# Fitting a minibinder to a DUF3892 domain-containing protein

This site posed a mixed chemical problem. A loop rich in small polar residues lay beside β-strands on which hydrophobic side chains sat among arginines and a lysine. A binder had to cover nonpolar surface while compensating polar and charged groups for the water they lost. The target was a DUF3892 domain-containing protein from Corynebacterium phocae, possibly a single domain of it, and the binder was a helical minibinder of 85 residues.

Target sequence: MHMKNMTGNTTNWAADLIEGDTQQGRIVSIQRPEGHLVRAKIGGKTHEMTSEKGQAFNMDTITDWVRTLPAQ

Starting binder: NNSSIFKAIREFGPVIDAVLDIFTTIVRANPGMSRKGKKRLKRTFVRRMVRLLKRYSKASDATIDQLGDLVAELSDAIIDDIDSQ

Computed backbone of the complex, before any changes:
């Protein structure tokens, strides 16, 4: 699975989740003082990745995590 | 036009961040606020931001509405995160 049609900035953004030619869901990324929240919704299921306070995931980490997410 | 959208997103990135930070601060400062109350506050913030940008920027209404939709989507994720704690 991969991200497409990303909107926002490096800190706060959203994108489509695509498998083949099919949109499977949406992903959001929100960097907050209490931690970086990354949330993917796929077929009504929510998958989350959060960092510790004051830390942020780089884009490669998020991209690799998205590749592990199950399609619906 | 993709160029216009990317330019507006790049230009308004700090506004997006500021709105989300203020929204989050208010919600966390008011732990008794209901989910419906949080959604109402979100709509107020998004409408205010969109109105000011349409009045004071050269970006198209369509581009600014897309920015509003983004902020609303990110704010909904914040509400869900806070409500799950």

All structures and binding effects described here were model predictions, and experiments might show something different.

At the start, binder helix 2 ran past target N9, N12 and E34, while helix 4 lay across the strands. Each round applied one or two swaps to the reference, the best binder so far.

## Round 1: R28→N/E73→I

Under R28→N/E73→I, predicted affinity for the target fell sharply. Binder R28 had formed a salt bridge with target E34, while binder E73 had paired with target R26 and rested against target V28. The variant could not be placed reliably on the target. Removing two charge pairs was a plausible cause, though their shares could not be separated.

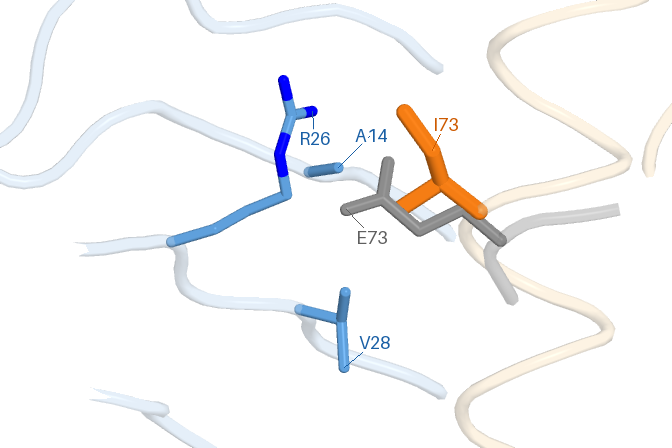
E73→I near target A14, R26 and V28, with the old side chain in gray, the new one in orange and target residues in blue. Throughout, dashed lines are the polar contacts of just the one model drawn; the text counts only contacts that most of the models share.

## Round 2: L20→F/L70→A

L20→F/L70→A rendered the binder far less potent in predicted binding. Binder L20 had lain against target N12 and binder L70 against target T7, and no dependable bound arrangement emerged after the swaps. The ring may have crowded one spot, the alanine may have left a gap at the other, or both.

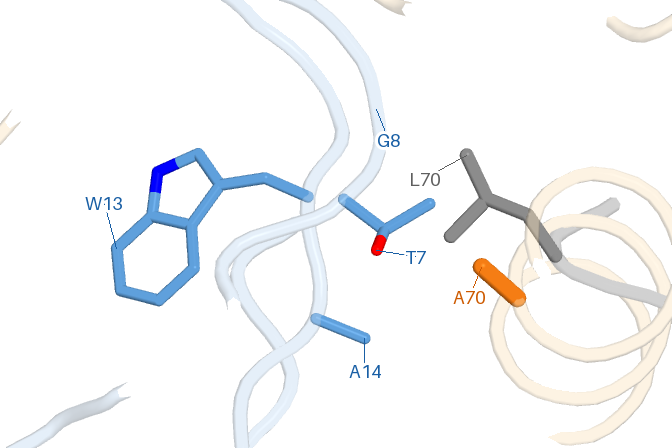
L70→A beside target T7, G8, W13 and A14.

## Round 3: L20→I/D80→S

Against the target, the L20→I/D80→S form was predicted to perform on a par with the reference, and it was not adopted. Binder I20 only grazed target N12 and I30. Binder S80 gave up the salt bridge to target K41, and the backbone hydrogen bond from binder A77 to target R39 also disappeared. These two polar links therefore seemed dispensable here, perhaps because water could replace them.

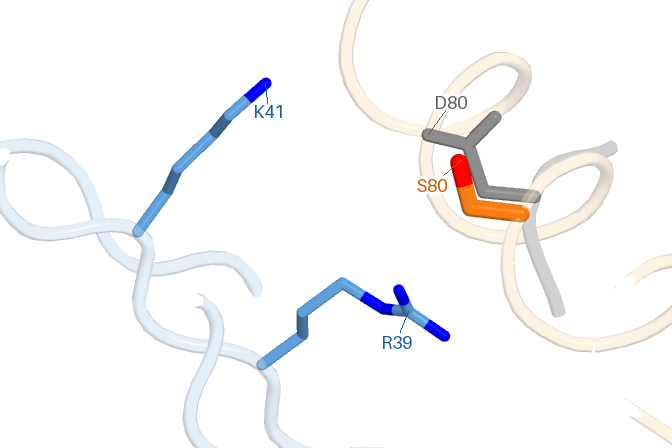
D80→S with target R39 and K41.

## Round 4: L20→W

Of the two, the reference and the L20→W variant, the better predicted binder was the reference. Leucine had fitted against target N12, whereas tryptophan left the binding geometry uncertain. Together with the phenylalanine and isoleucine variants, this single swap suggested that binder position 20 accommodated a medium aliphatic side chain more easily than an aromatic ring.

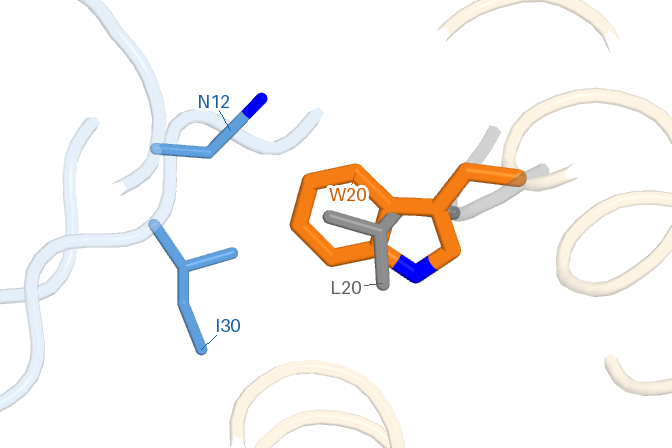
L20→W next to target N12 and I30.

## Round 5: R28→L/L74→I

Under R28→L/L74→I, computed affinity dropped steeply. Binder R28 had paired with target E34, and binder L74 had nestled among target N12, V28 and I30. The variant yielded no trustworthy complex. Either the lost charge or the altered shape could have mattered, since isoleucine branches closer to the backbone than leucine and fills space differently.

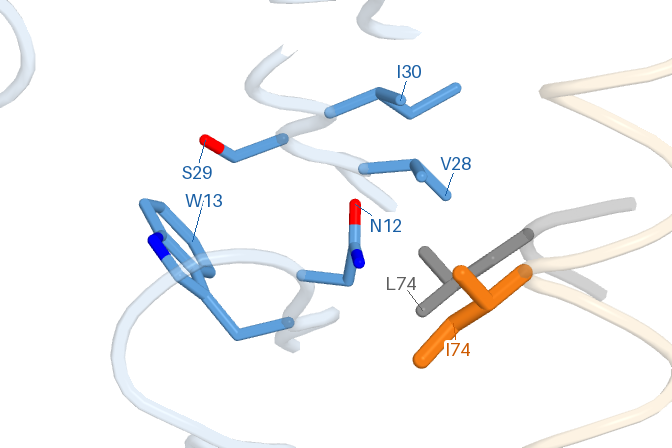
L74→I among target N12, W13, V28, S29 and I30.

## Round 6: R28→K/E73→Y

R28→K/E73→Y left the binder much less potent in modelled binding. The original residues had bridged to target E34 and R26, respectively, and the variant's placement was unresolved. Lysine retained a positive charge while tyrosine removed a negative one, so suspicion fell more on binder position 73, although this pair could not prove it.

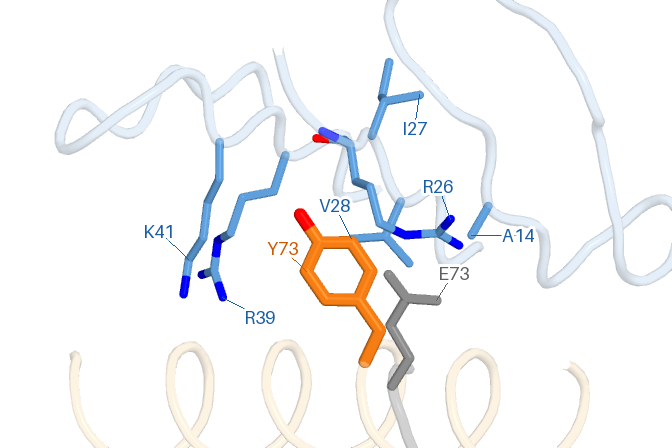
E73→Y with target R26, V28, R39 and K41.

## Round 7: I5→A/I9→L

Against the target, the I5→A/I9→L form performed far better than the reference in the predictions, and both swaps were carried forward. In binder helix 1, I5 had made no lasting contact, while A5 brushed target M6. In the following binder loop, L9 leaned on target T7 as isoleucine had. These small contact changes did not explain so large a gain, and neither swap could be credited alone.

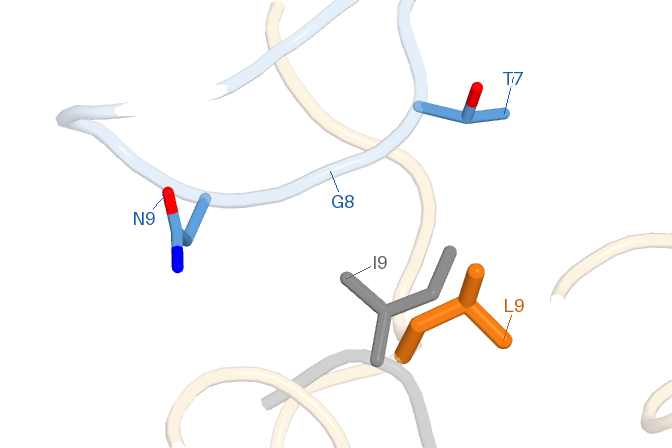
I9→L alongside target T7, G8 and N9.

## Round 8: E73→K

Between the new reference and the E73→K variant, the better predicted binder was the reference by a wide margin. Glutamate on binder helix 4 had paired with target R26 and touched target V28, but lysine gave no reliable docking. The swap put a positive charge where an arginine had been the partner, so attraction probably became repulsion.

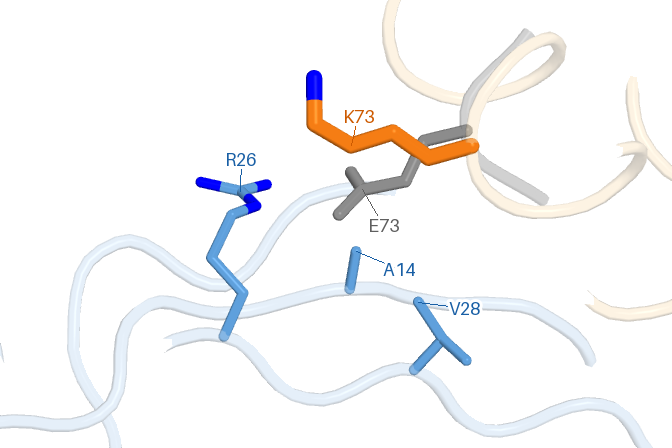
E73→K near target A14, R26 and V28.

## Round 9: I16→Y/D81→T

Under I16→Y/D81→T, expected affinity went down. Binder I16 had only skimmed the target loop, whereas Y16 pressed against target G8 and N9 and hydrogen-bonded to target N9 and N12. Binder T81 still touched target L37 but lost aspartate's salt bridge to target R32, which instead met binder D21 and T24. Binder G13 also lost its backbone hydrogen bond to target N9. The new contacts apparently did not repay the losses.

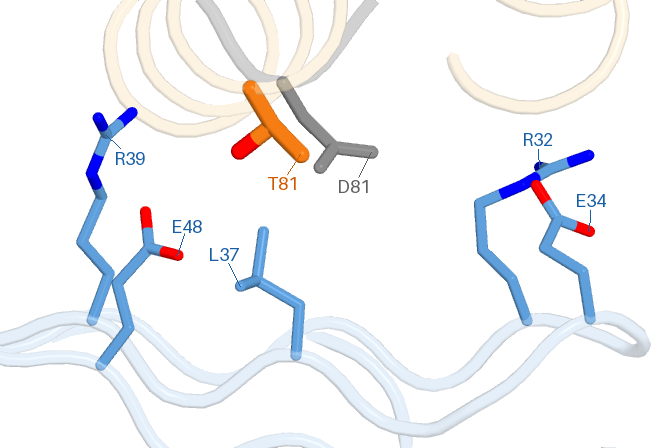
D81→T with target R32, E34, L37 and R39.

## Round 10: L70→F

L70→F rendered the binder less potent in predicted binding. In the reference, binder L70 touched target T7 and A14. Phenylalanine kept both and reached target G8, N12 and W13, but the hydrogen bond between the binder A77 backbone and target R39 was lost. That bond had seemed expendable in round 3, so its loss may only have signalled that the ring unsettled helix 4.

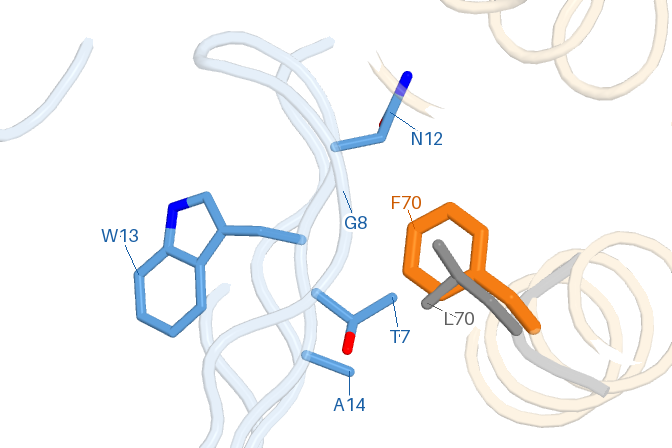
L70→F among target T7, G8, N12, W13 and A14.

## Round 11: E73→Y/A77→L

Against the target, the E73→Y/A77→L form was computed to perform far worse than the reference. Binder E73 and A77 had tied helix 4 to target R26 and R39, and the variant found no convincing position. Another loss of the glutamate fitted the earlier pattern, though leucine's added bulk might also have interfered.

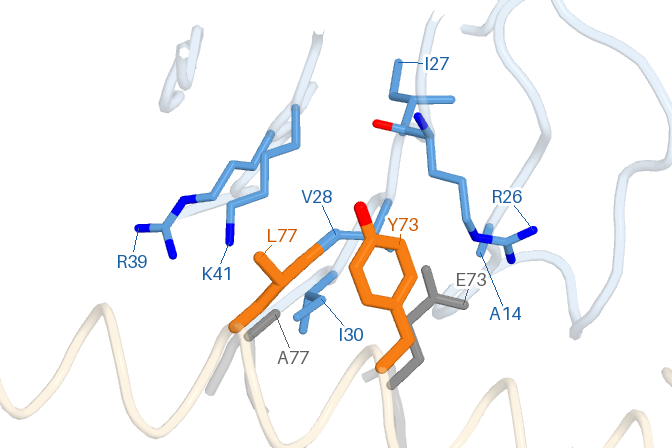
E73→Y/A77→L with target R26, V28, I30, R39 and K41.

## Round 12: R28→I/E73→D

Of the reference and the R28→I/E73→D variant, the reference was predicted to bind much better. Binder I28 had no stable contact to replace the bridge to target E34. Binder D73 still paired with target R26 but, one methylene shorter, no longer packed against target V28. Keeping that charge pair was thus insufficient here, with the shorter reach, the lost arginine or both possibly responsible.

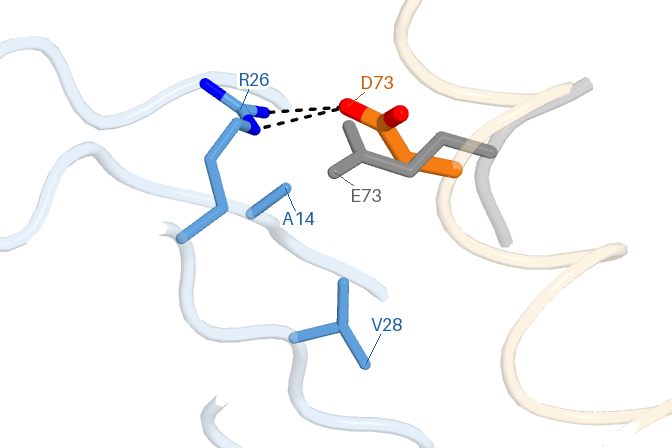
E73→D beside target A14, R26 and V28.

## Round 13: G13→A

Under G13→A, predicted affinity rose sharply, and the variant became the reference. This position in binder helix 2 kept its backbone hydrogen bond to target N9 and now packed against that residue too. Binder Q66 also gained a hydrogen bond to target T7. Alanine favors a helix more than glycine does, so one methyl group may have both steadied the backbone and improved the fit.

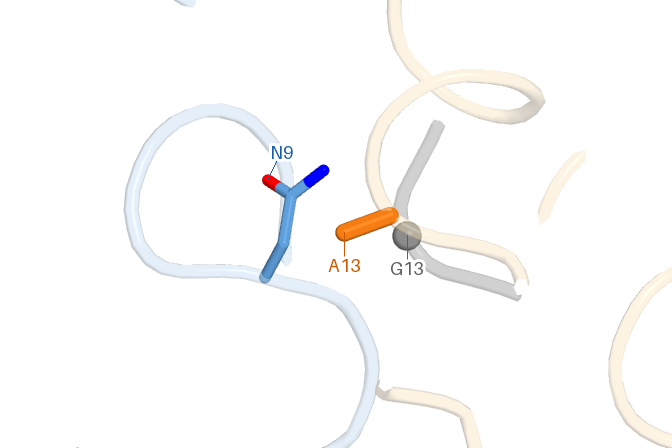
G13→A next to target N9.

## Round 14: N2→W/T24→R

N2→W/T24→R made the binder more potent in modelled binding, and both swaps were kept. In binder helix 1, N2 had scarcely reached target M6, whereas W2 lay against target M6 and M59. Flexible methionine side chains generally suit an aromatic face. In helix 2, binder R24 packed along target R32 and P33, where threonine had lacked a steady partner. Binder D81 gained packing with target R32, while binder L74 lost it with target I30. Either swap could have supplied the benefit.

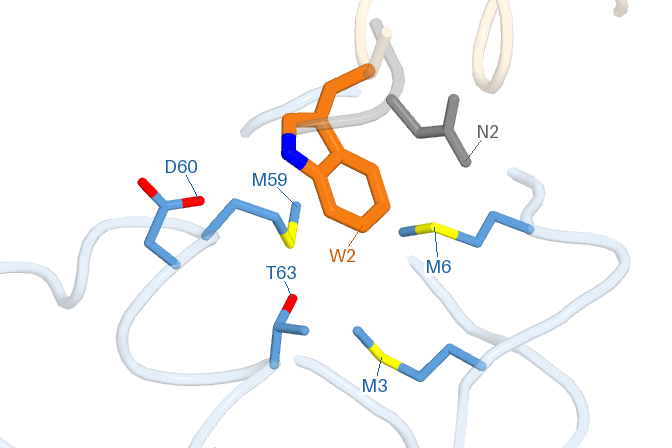
N2→W with target M3, M6, M59, D60 and T63.

## Round 15: F6→L/Q85→E

Against the target, the F6→L/Q85→E form was predicted to fare far worse than the reference. Binder F6 had contacted the target loop from M6 through T10, along with target W13 and M59. Leucine retained only target N9 and T10. At the binder's C-terminus, a lightly touching glutamine became a negative charge near target E34. Lost packing and repulsion were both plausible costs, despite new contacts from binder W2 to target W13 and binder R24 to target E34.

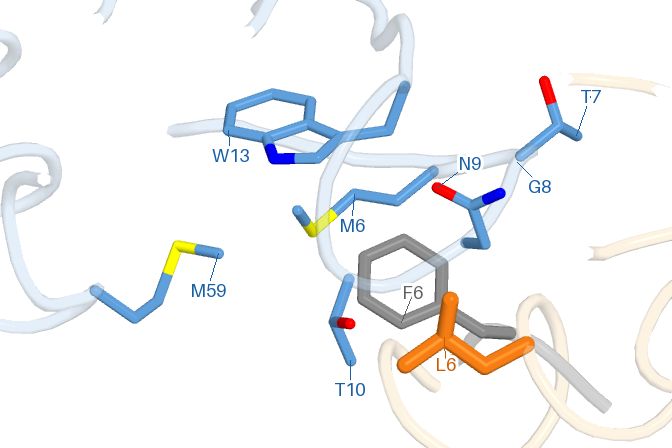
F6→L with target M6 through T10, W13 and M59.

## Round 16: Q66→N/Q85→N

Of the two, the reference and the Q66→N/Q85→N variant, neither was clearly the better predicted binder, so the reference stayed. Shortening binder Q66 removed its hydrogen bond to target T7, and shortening binder Q85 ended its faint contact with target R32 and E34. Both seemed to contribute little, which suggested that the bond to target T7 had not driven the gain in round 13.

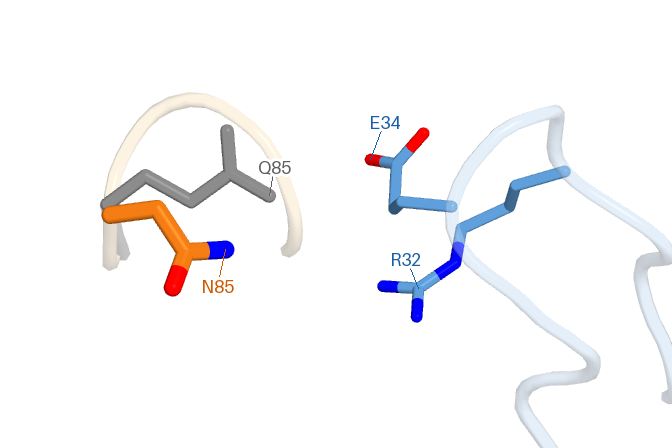
Q85→N near target R32 and E34.

## Round 17: A5→S/F6→W

Under A5→S/F6→W, computed affinity declined. Binder A5 had by now settled against target M6, but serine merely grazed target T7. Binder W6 kept only target T7 from phenylalanine's broad set of neighbors, while binder N1 and S3 picked up contacts with target N5. The larger ring probably could not occupy the same niche, although the polar serine may have shared the blame.

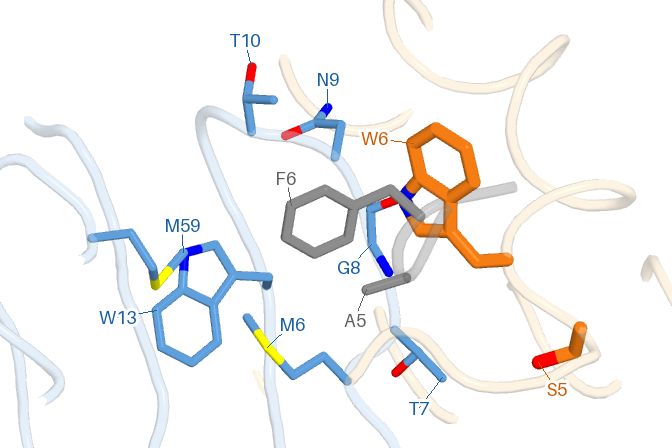
A5→S/F6→W beside target M6 through T10, W13 and M59.

## Round 18: R24→N/R28→V

R24→N/R28→V rendered the binder neither more nor less potent in the predictions, and the reference was retained. Binder V28 lost the salt bridge to target E34. Binder N24 gave up target P33 but still lay against target R32 and hydrogen-bonded to it and to target E34. Among other shifts, binder L74 and I78 gained packing with target I30. Binder R28 was therefore replaceable in this setting, perhaps because asparagine took over its partner.

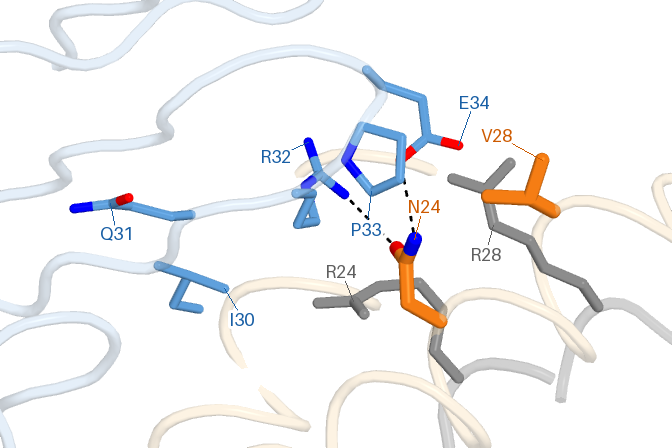
R24→N/R28→V with target I30 through E34.

## Round 19: F6→A/L9→F

Against the target, the F6→A/L9→F form was expected to perform worse than the reference. Binder A6 made only glancing contact with target M6, T7 and G8, while binder F9 packed against target T7, which leucine had only brushed in this reference. Binder W2 traded target M59 for target T7, G8 and N9, and binder A5 lost target M6. A ring at binder position 9 apparently could not substitute for the one at position 6.

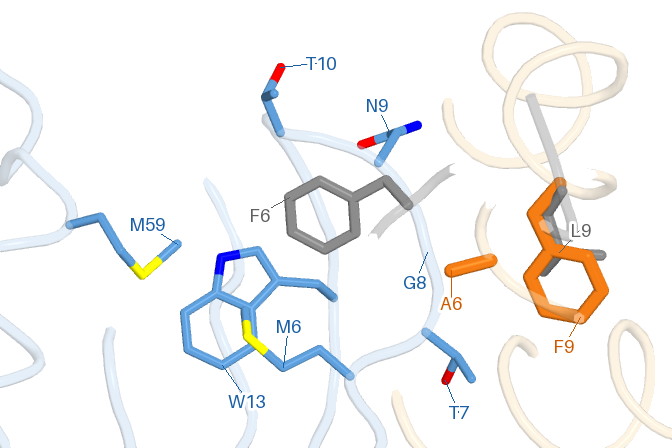
F6→A/L9→F alongside target M6 through T10, W13 and M59.

## The resulting design

The best design carried N2→W/I5→A/I9→L/G13→A/T24→R, from rounds 7, 13 and 14. It was predicted to bind far better than the starting binder, and its interface was modelled with confidence.

Final binder: NWSSAFKALREFAPVIDAVLDIFRTIVRANPGMSRKGKKRLKRTFVRRMVRLLKRYSKASDATIDQLGDLVAELSDAIIDDIDSQ

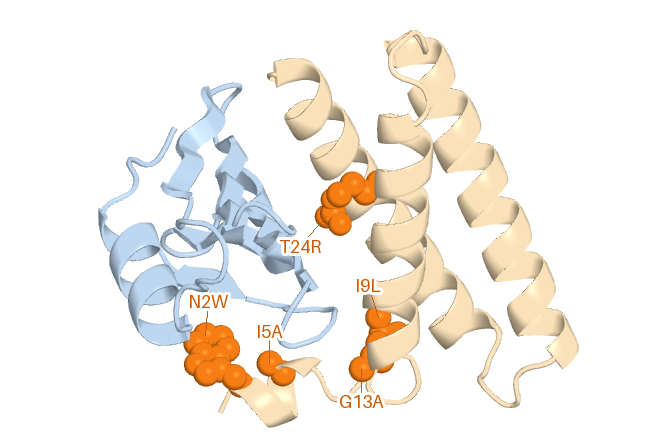
The whole final complex, with the target in pale blue, the binder in pale orange and side chains that differed from the start as orange spheres.

## What this target wanted from a binder

Along the target loop, the predictions favored phenylalanine at binder position 6, where it also reached target W13 and M59. Every replacement fared worse, though each came with a second swap. Alanine at binder position 13, beside target N9, was the only gain traced to one swap. Binder W2 with R24, and A5 with L9, were favored as pairs. Binder D17 hydrogen-bonded to target N9 and N12 but was never varied.

Across the strands, the predictions favored glutamate at binder position 73, with the charge to meet target R26 and the length to touch target V28. They supported leucine at binder positions 70 and, less directly, 74, and a medium aliphatic side chain at 20. Aspartate at binder position 81, facing target R32, also appeared worth keeping, whereas binder positions 24, 28, 66, 80 and 85 tolerated certain paired swaps.

The predictions argued against a positive charge at binder position 73, aromatic bulk at 20 or 70, a smaller or larger side chain at 6, and possibly an acid at 85. Side chains matched in size and charge generally served better than ones that simply touched more of the target.